# Shaping a minibinder against an Archaeoglobus transcriptional regulator

The target is a transcriptional regulator from Archaeoglobus, possibly a single domain of it.

Target sequence: MDSESDIPKLKSEEEIREILKVISRKGVGEILKSLRNSPKKFSQIMFETRLNPSIIDRHLKALSKLGLVTKEGENYKLTSCGVYVLKIFDDLYKAINP

The site spans helical residues F42, S43, M46, F47, P53, D57 and K61, strand residues K71 and Y76, and loop residues K41, R50, N52 and E74. An 81-residue minibinder meets it with two helices.

Starting binder: NNFVSEKSIALRKILRPLDKQYNKKLAKLIELEAAGKTGSKEYKKNYAEAMKLLKQYDKYYEMLNEAEKEDEEEDKKRKKQ

Predicted structure:
């Protein structure tokens, strides 16, 4: 039995649907993968993903609003929810492309 | 519906040309990589210039983040009315 005190808020079906929409957008997967192993500054994400800064800015704002990414100081990092979402996409990709 | 300050607008005007300059350097780096020229003087020069642009971008981007936090607080005050 998991403790109730640390359970994150349940996301509505509409919030889950919005997460699926955002993470399917071109470039979002690259940003999430860039953050997989360590927190990074905006410029590190720019160089690693090779995406336009304006695209990265929009995606980071959307991912932050959805609770998948957070900013600590100058560094962006995946939240625990973001880590699980990225793992789910990795697993889905492997299931479809064995 | 969101409040946007003159400071935020000015910072985005500073960032836009940096975005364009960086994208030109990035495009050149990608071209040279595809040509197998990552050890060339041209690659090293463009790489160094791209790194300088990225540092400039980080500086103004962080200033924009702070300005946008201020804009959000002003927007909340407006919506409270």
């Amino acid at each position: 039995m998991d403790s109730e005190s640390d359970i994150p808020k349940l996301k509505s079906e509409e919030e889950i649907r919005e997460i699926l929409k955002v993470i399917s957008r071109k470039g979002v997967g690259e940003i999430l993968k860039s953050l997989r192993n360590s927190p990074k500054k905006f410029s590190q994400i720019m160089f690693e993903t090779r995406l336009n800064p304006s695209i990265i800015d929009r995606h980071l704002k959307a991912l932050s609003k959805l609770g998948l990414v957070t900013k600590e100081g100058e560094n962006y990092k995946l939240t625990s929810c973001g880590v699980y979402v990225l793992k789910i996409f990795d697993d889905l990709y492997k299931a479809i492309n064995p | 519906n969101n409040f946007v300050s003159e400071k935020s607008i000015a910072l985005r005007k500073i960032l836009r040309p940096l975005d364009k300059q960086y994208n030109k350097k990035l495009a050149k780096l990608i071209e040279l990589e595809a040509a197998g020229k990552t050890g060339s003087k041209e690659y090293k020069k463009n790489y160094a210039e791209a790194m300088k642009l990225l540092k400039q971008y980080d500086k103004y981007y962080e200033m924009l983040n702070e300005a946008e936090k201020e804009d959000e607080e002003e927007d909340k005050k407006r919506k409270k009315q």

Every structure and binding effect described here is computed, not measured. Substitutions are always in the binder, and each mutant is built on and compared with the reference, the best design up to that point.

## The target's D57 and K71

What happens when helix 2 receives A67S and E68R?

Prediction: The pair is expected to enhance affinity, and the mutant becomes the reference. The binder's E68 forms a salt bridge with target K61, whereas R68 pairs with target D57. Binder R12 also stops sitting near the like charge of target K61. Position 67 has no steady contact either way, so the new charge arrangement is the likelier cause, though it is not tested alone.

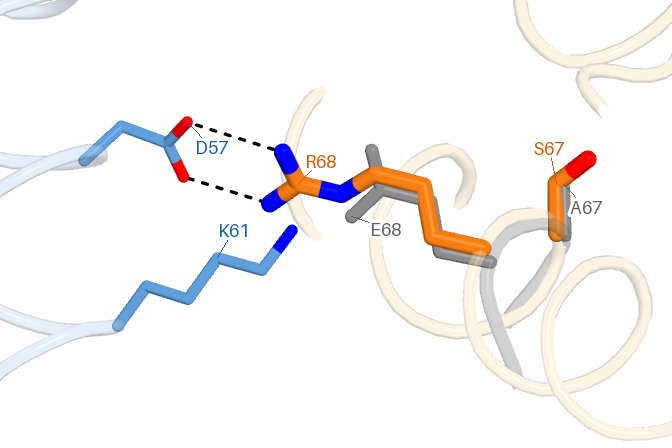
E68R and A67S with target D57 and K61; in close-ups, old side chains are gray, new ones orange and target residues blue. Each close-up shows one of several predicted models, with close polar atoms joined by dashes; the discussion ignores those that don't recur across predictions.

How does the design respond to Y61F with E62R, also in helix 2?

Prediction: Binding is predicted to weaken sharply. In the reference, Y61 lies against target F42 and D57 and hydrogen-bonds to D57 and Y76, while E62 pairs with target K71 and touches E74. The mutant cannot be placed reliably on the target. Phenylalanine lacks the hydroxyl, and arginine could repel K71, but this pair cannot tell us which matters.

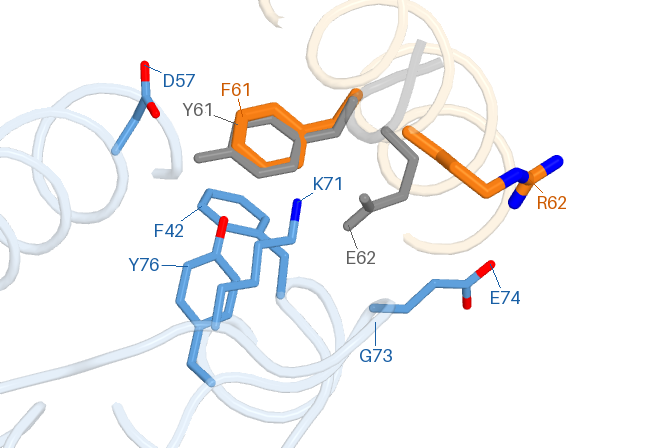
Y61F and E62R with target F42, D57, K71, E74 and Y76.

## The face around M46, F47 and P53

What does D19Y do in helix 1?

Prediction: It is predicted to strengthen binding, and it is carried forward. The aspartate touches only target P53, while tyrosine covers both P53 and M46. Binder Y22 also gains contact with target F47. An aromatic ring plausibly suits this nonpolar surface better than a small charged group.

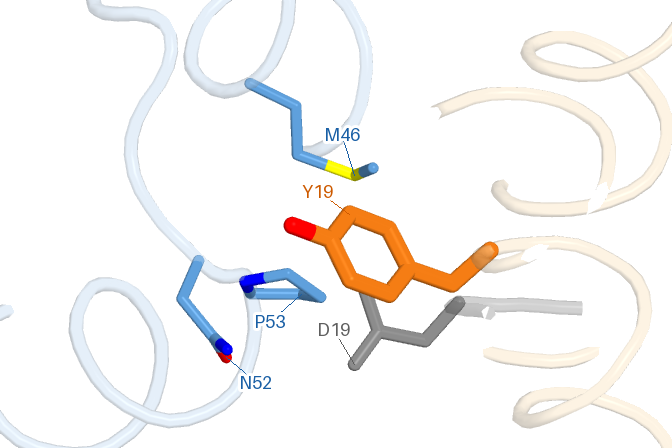
D19Y with target M46, N52 and P53.

Suppose Y19L in helix 1 is combined with Y61R in helix 2. What follows?

Prediction: Reduced affinity is expected, so the reference stands. Leucine keeps target P53 but loses M46. R61 still touches target F42 and forms a salt bridge with D57, but it lies near the positive K71, and binder R68 loses its own bridge to D57. The arginines may compete for one partner, and the lost packing could also contribute.

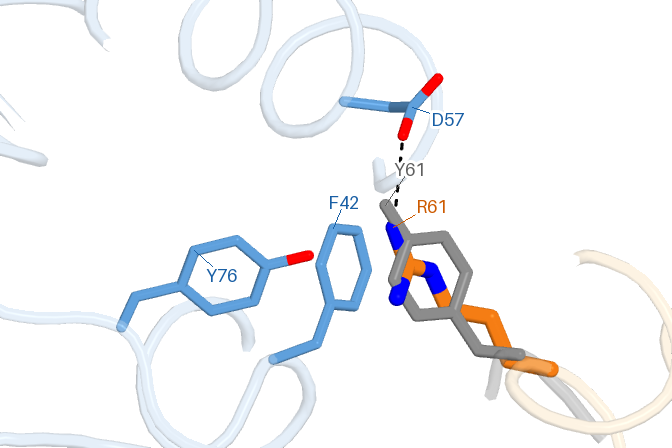
Y61R with target F42, D57 and Y76.

What comes of N23K in helix 1?

Prediction: This substitution is predicted to weaken binding greatly. N23 has no steady target contact, whereas the lysine rests against target Y84, outside the site, with the binder in a different pose. The contacts do not explain why it moves.

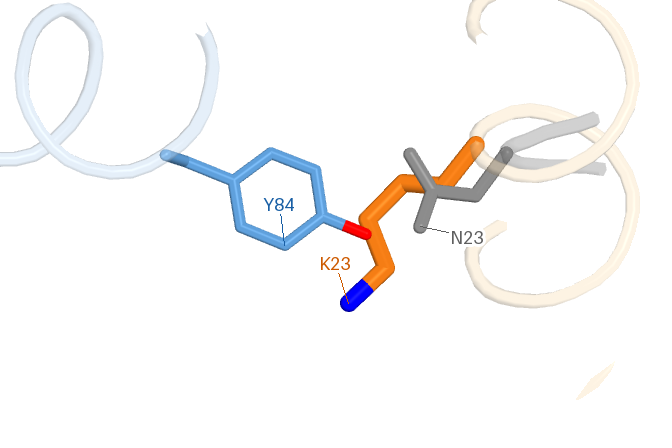
N23K with target Y84, the old binder laid onto the new pose.

How do L54P, Y57W and E62M fare together in helix 2?

Prediction: A large drop in affinity is expected. L54 nestles against target S43, M46 and F47, but proline only grazes S43. Tryptophan keeps the tyrosine's contacts with target M46 and P53 while losing F42, and methionine gives up the salt bridge to target K71. Binder I30 also loses target R50, and binder Y61 its packing on target D57. Proline may distort the helix, but no single substitution can be blamed here.

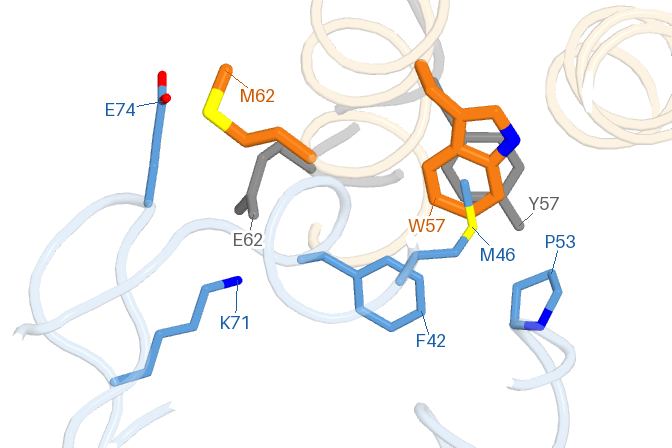
Y57W and E62M with target F42, M46, P53, K71 and E74.

Does the exchange of isomers in L26I, on helix 1, matter?

Prediction: It is predicted to weaken binding. Leucine touches target R50, and isoleucine touches both R50 and F47. Binder Y19 gains target N52, but binder I30 loses R50. Branching nearer the backbone may disturb the neighbouring fit, although these mixed changes give no clear explanation.

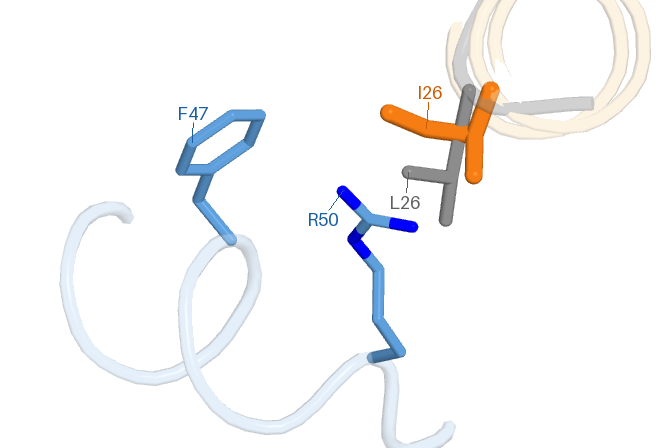
L26I with target F47 and R50.

What is the effect of K76A, near the end of helix 2?

Prediction: Affinity is expected to stay about the same, and the substitution is not kept. Neither lysine nor alanine makes steady contact with the target, which fits the lack of effect.

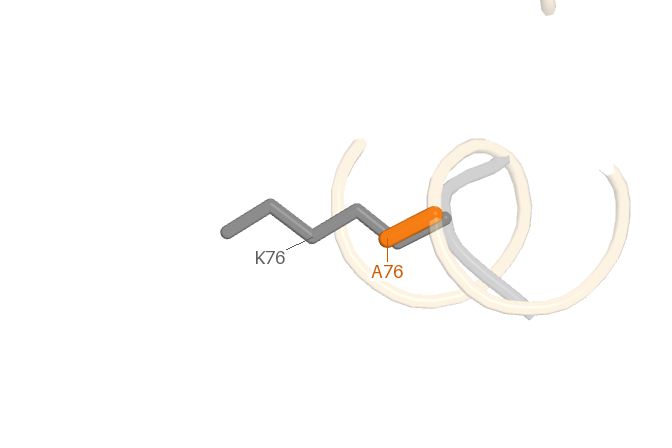
K76A, with no target residue close enough to be drawn.

What if helix 1 takes E33I while helix 2 takes Y57R?

Prediction: Together they are predicted to weaken binding severely. In the reference, E33 forms a salt bridge with target R50, and Y57 covers target F42, M46 and P53. The mutant has no dependable pose. Isoleucine cannot pair with a charge, and arginine brings one to a nonpolar patch, so either could be responsible.

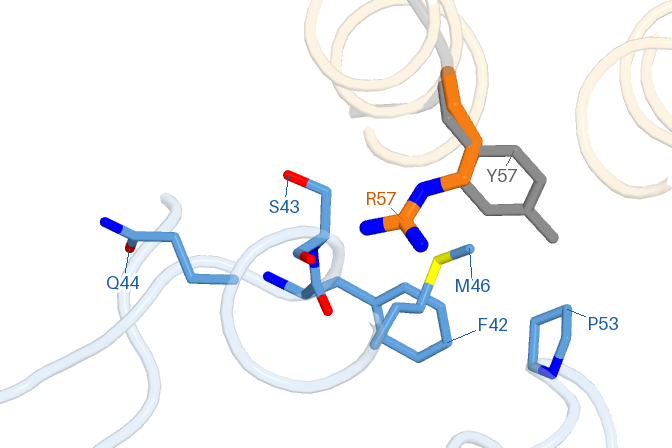
Y57R with target F42, S43, M46 and P53, the mutant laid onto the earlier design's pose.

Where does M63Q in helix 2 leave the design?

Prediction: Binding is predicted to be essentially unchanged, and the reference keeps its methionine. Neither side chain engages the target steadily, so the added polarity probably has little to act on.

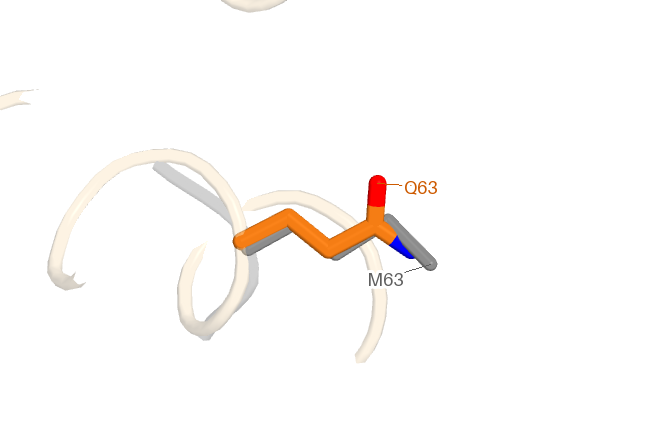
M63Q, with no target residue near enough to be drawn.

And what of Y22M in helix 1?

Prediction: It is expected to reduce affinity greatly. Y22 lies against target M46 and F47, and with methionine no convincing pose emerges. Nonpolar character alone seems insufficient here, perhaps because a broad, rigid ring fits in a way that a flexible chain cannot.

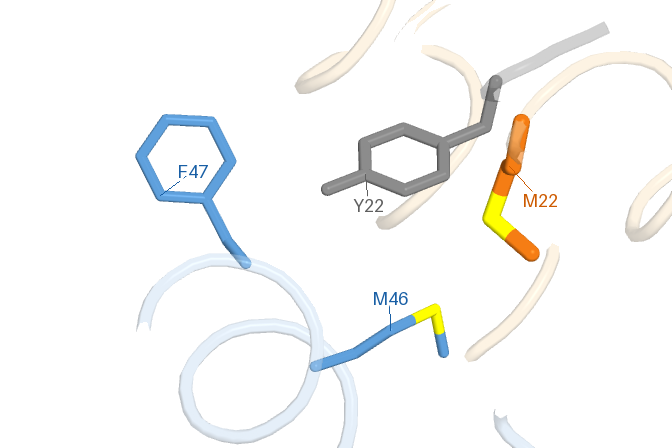
Y22M with target M46 and F47.

What results from L54A in helix 2?

Prediction: Binding is predicted to weaken drastically. Of leucine's contacts with target S43, M46 and F47, alanine retains only a faint touch on S43, just as proline does. Because alanine suits helices well, the likely cause is the missing nonpolar bulk.

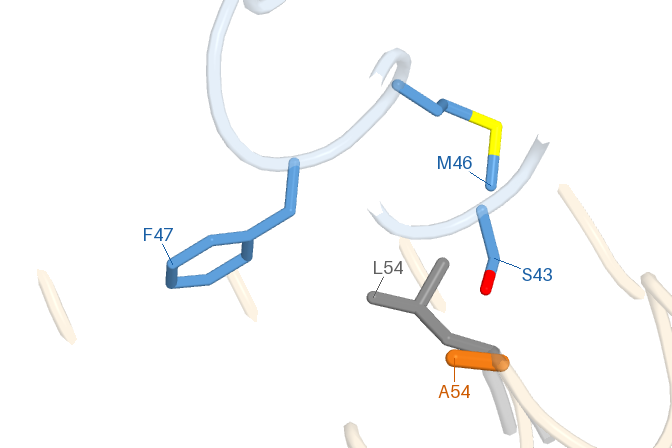
L54A with target S43, M46 and F47.

## Helix 2 along S43, K71 and D57

What does E62M do on its own?

Prediction: It is expected to reduce affinity. Methionine still touches target E74 and removes the like-charge pairing with it, but it forfeits the salt bridge to target K71. That attraction apparently outweighs the repulsion.

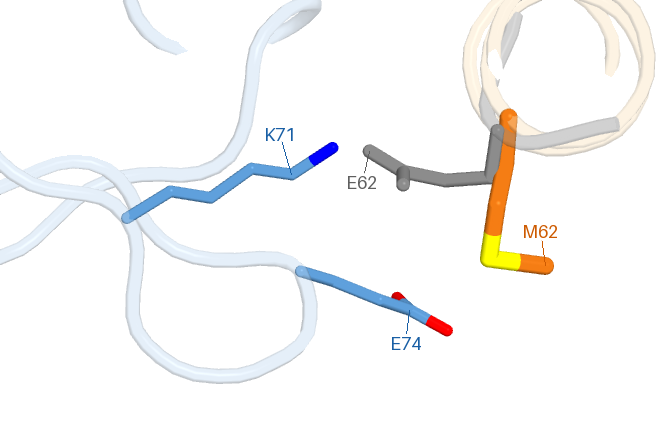
E62M with target K71 and E74.

How does the binder take D58M?

Prediction: The substitution is predicted to weaken binding substantially. D58 sits against target K41 and S43, hydrogen-bonding to both the backbone and the side chain of S43. Methionine cannot reproduce these bonds, and it merely brushes target L10 in a different pose. The aspartate probably helps fix the binder's position.

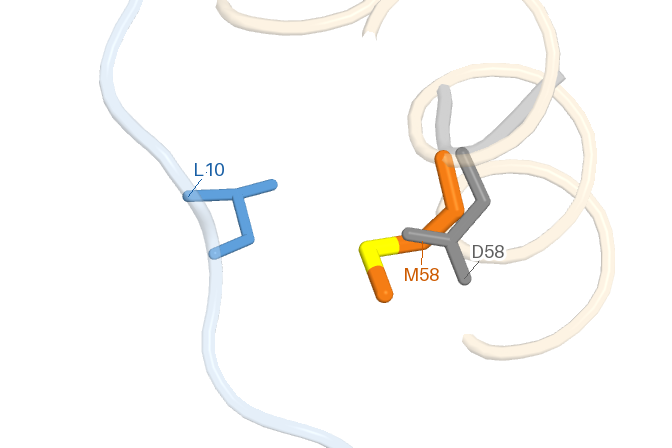
D58M with target L10, the old binder laid onto the new pose.

What happens when S8T and P17S in helix 1 accompany N65L in helix 2?

Prediction: The trio is expected to enhance affinity, and this mutant becomes the reference. N65 only skims target K71 and Y76, whereas leucine settles against K71, presumably along its nonpolar stem. The backbone of binder L54 also gains a hydrogen bond to target S43. Positions 8 and 17 make no steady contact before or after, but removing a proline could steady helix 1, so the credit cannot be assigned.

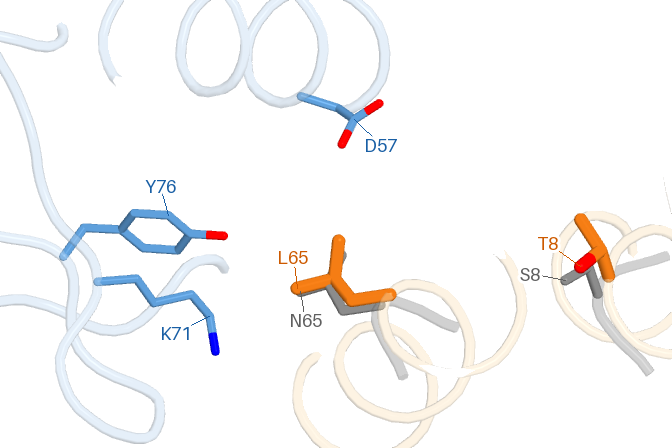
N65L and S8T with target D57, K71 and Y76.

What does Y61F do by itself?

Prediction: Binding is predicted to remain much the same, so Y61 stays. Phenylalanine loses the hydrogen bond to target D57 but still rests against F42 and D57, suggesting that the ring matters more than the hydroxyl. This points to E62R as the main problem in the earlier pair, although the reference has since changed.

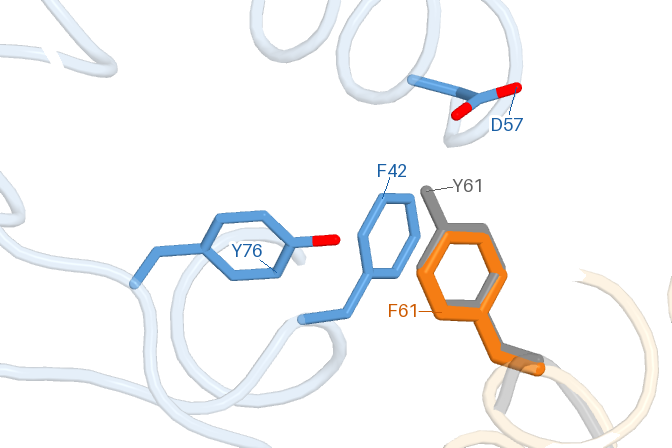
Y61F with target F42, D57 and Y76.

## What this target wants from a binder

The best design carries S8T, P17S, D19Y, N65L, A67S and E68R. Its interface is modelled with confidence, and it is predicted to bind far more strongly than the starting binder.

Final binder: NNFVSEKTIALRKILRSLYKQYNKKLAKLIELEAAGKTGSKEYKKNYAEAMKLLKQYDKYYEMLLESRKEDEEEDKKRKKQ

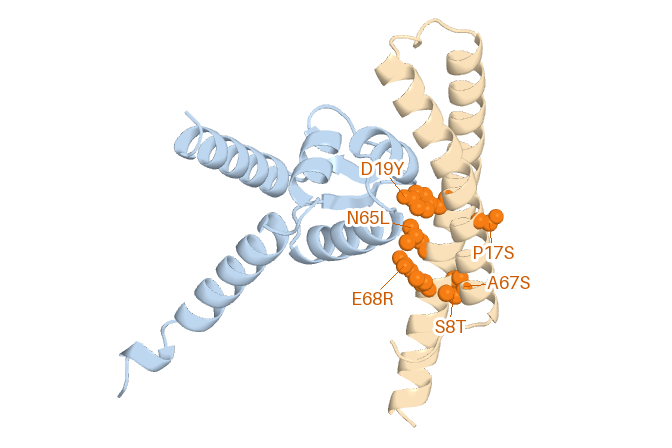
The whole final complex, with the target pale blue, the binder pale orange and side chains that differ from the start as orange spheres.

The predictions favor broad coverage of the target's nonpolar face of F42, M46, F47 and P53. Single substitutions support tyrosine at binder positions 19 and 22, and leucine at 26 and 54. Binder Y57 also covers this face, though it is changed only in combinations, and I30, Y47 and M51 add packing that is not tested. At binder position 61, either tyrosine or phenylalanine serves.

Around that face, they favor well-placed polar partners: binder D58 for target S43, and binder E62 for target K71. With less direct evidence, they also favor binder E33 for target R50, binder R68 for target D57, and binder L65 against target K71.

Binder positions 63 and 76 tolerate the substitutions tried, but N23K shows that a residue without steady contacts can still matter. The predictions argue against lysine there, against shrinking L54 or replacing the ring of Y22 with methionine, and against giving up the acidic side chains at 58 and 62.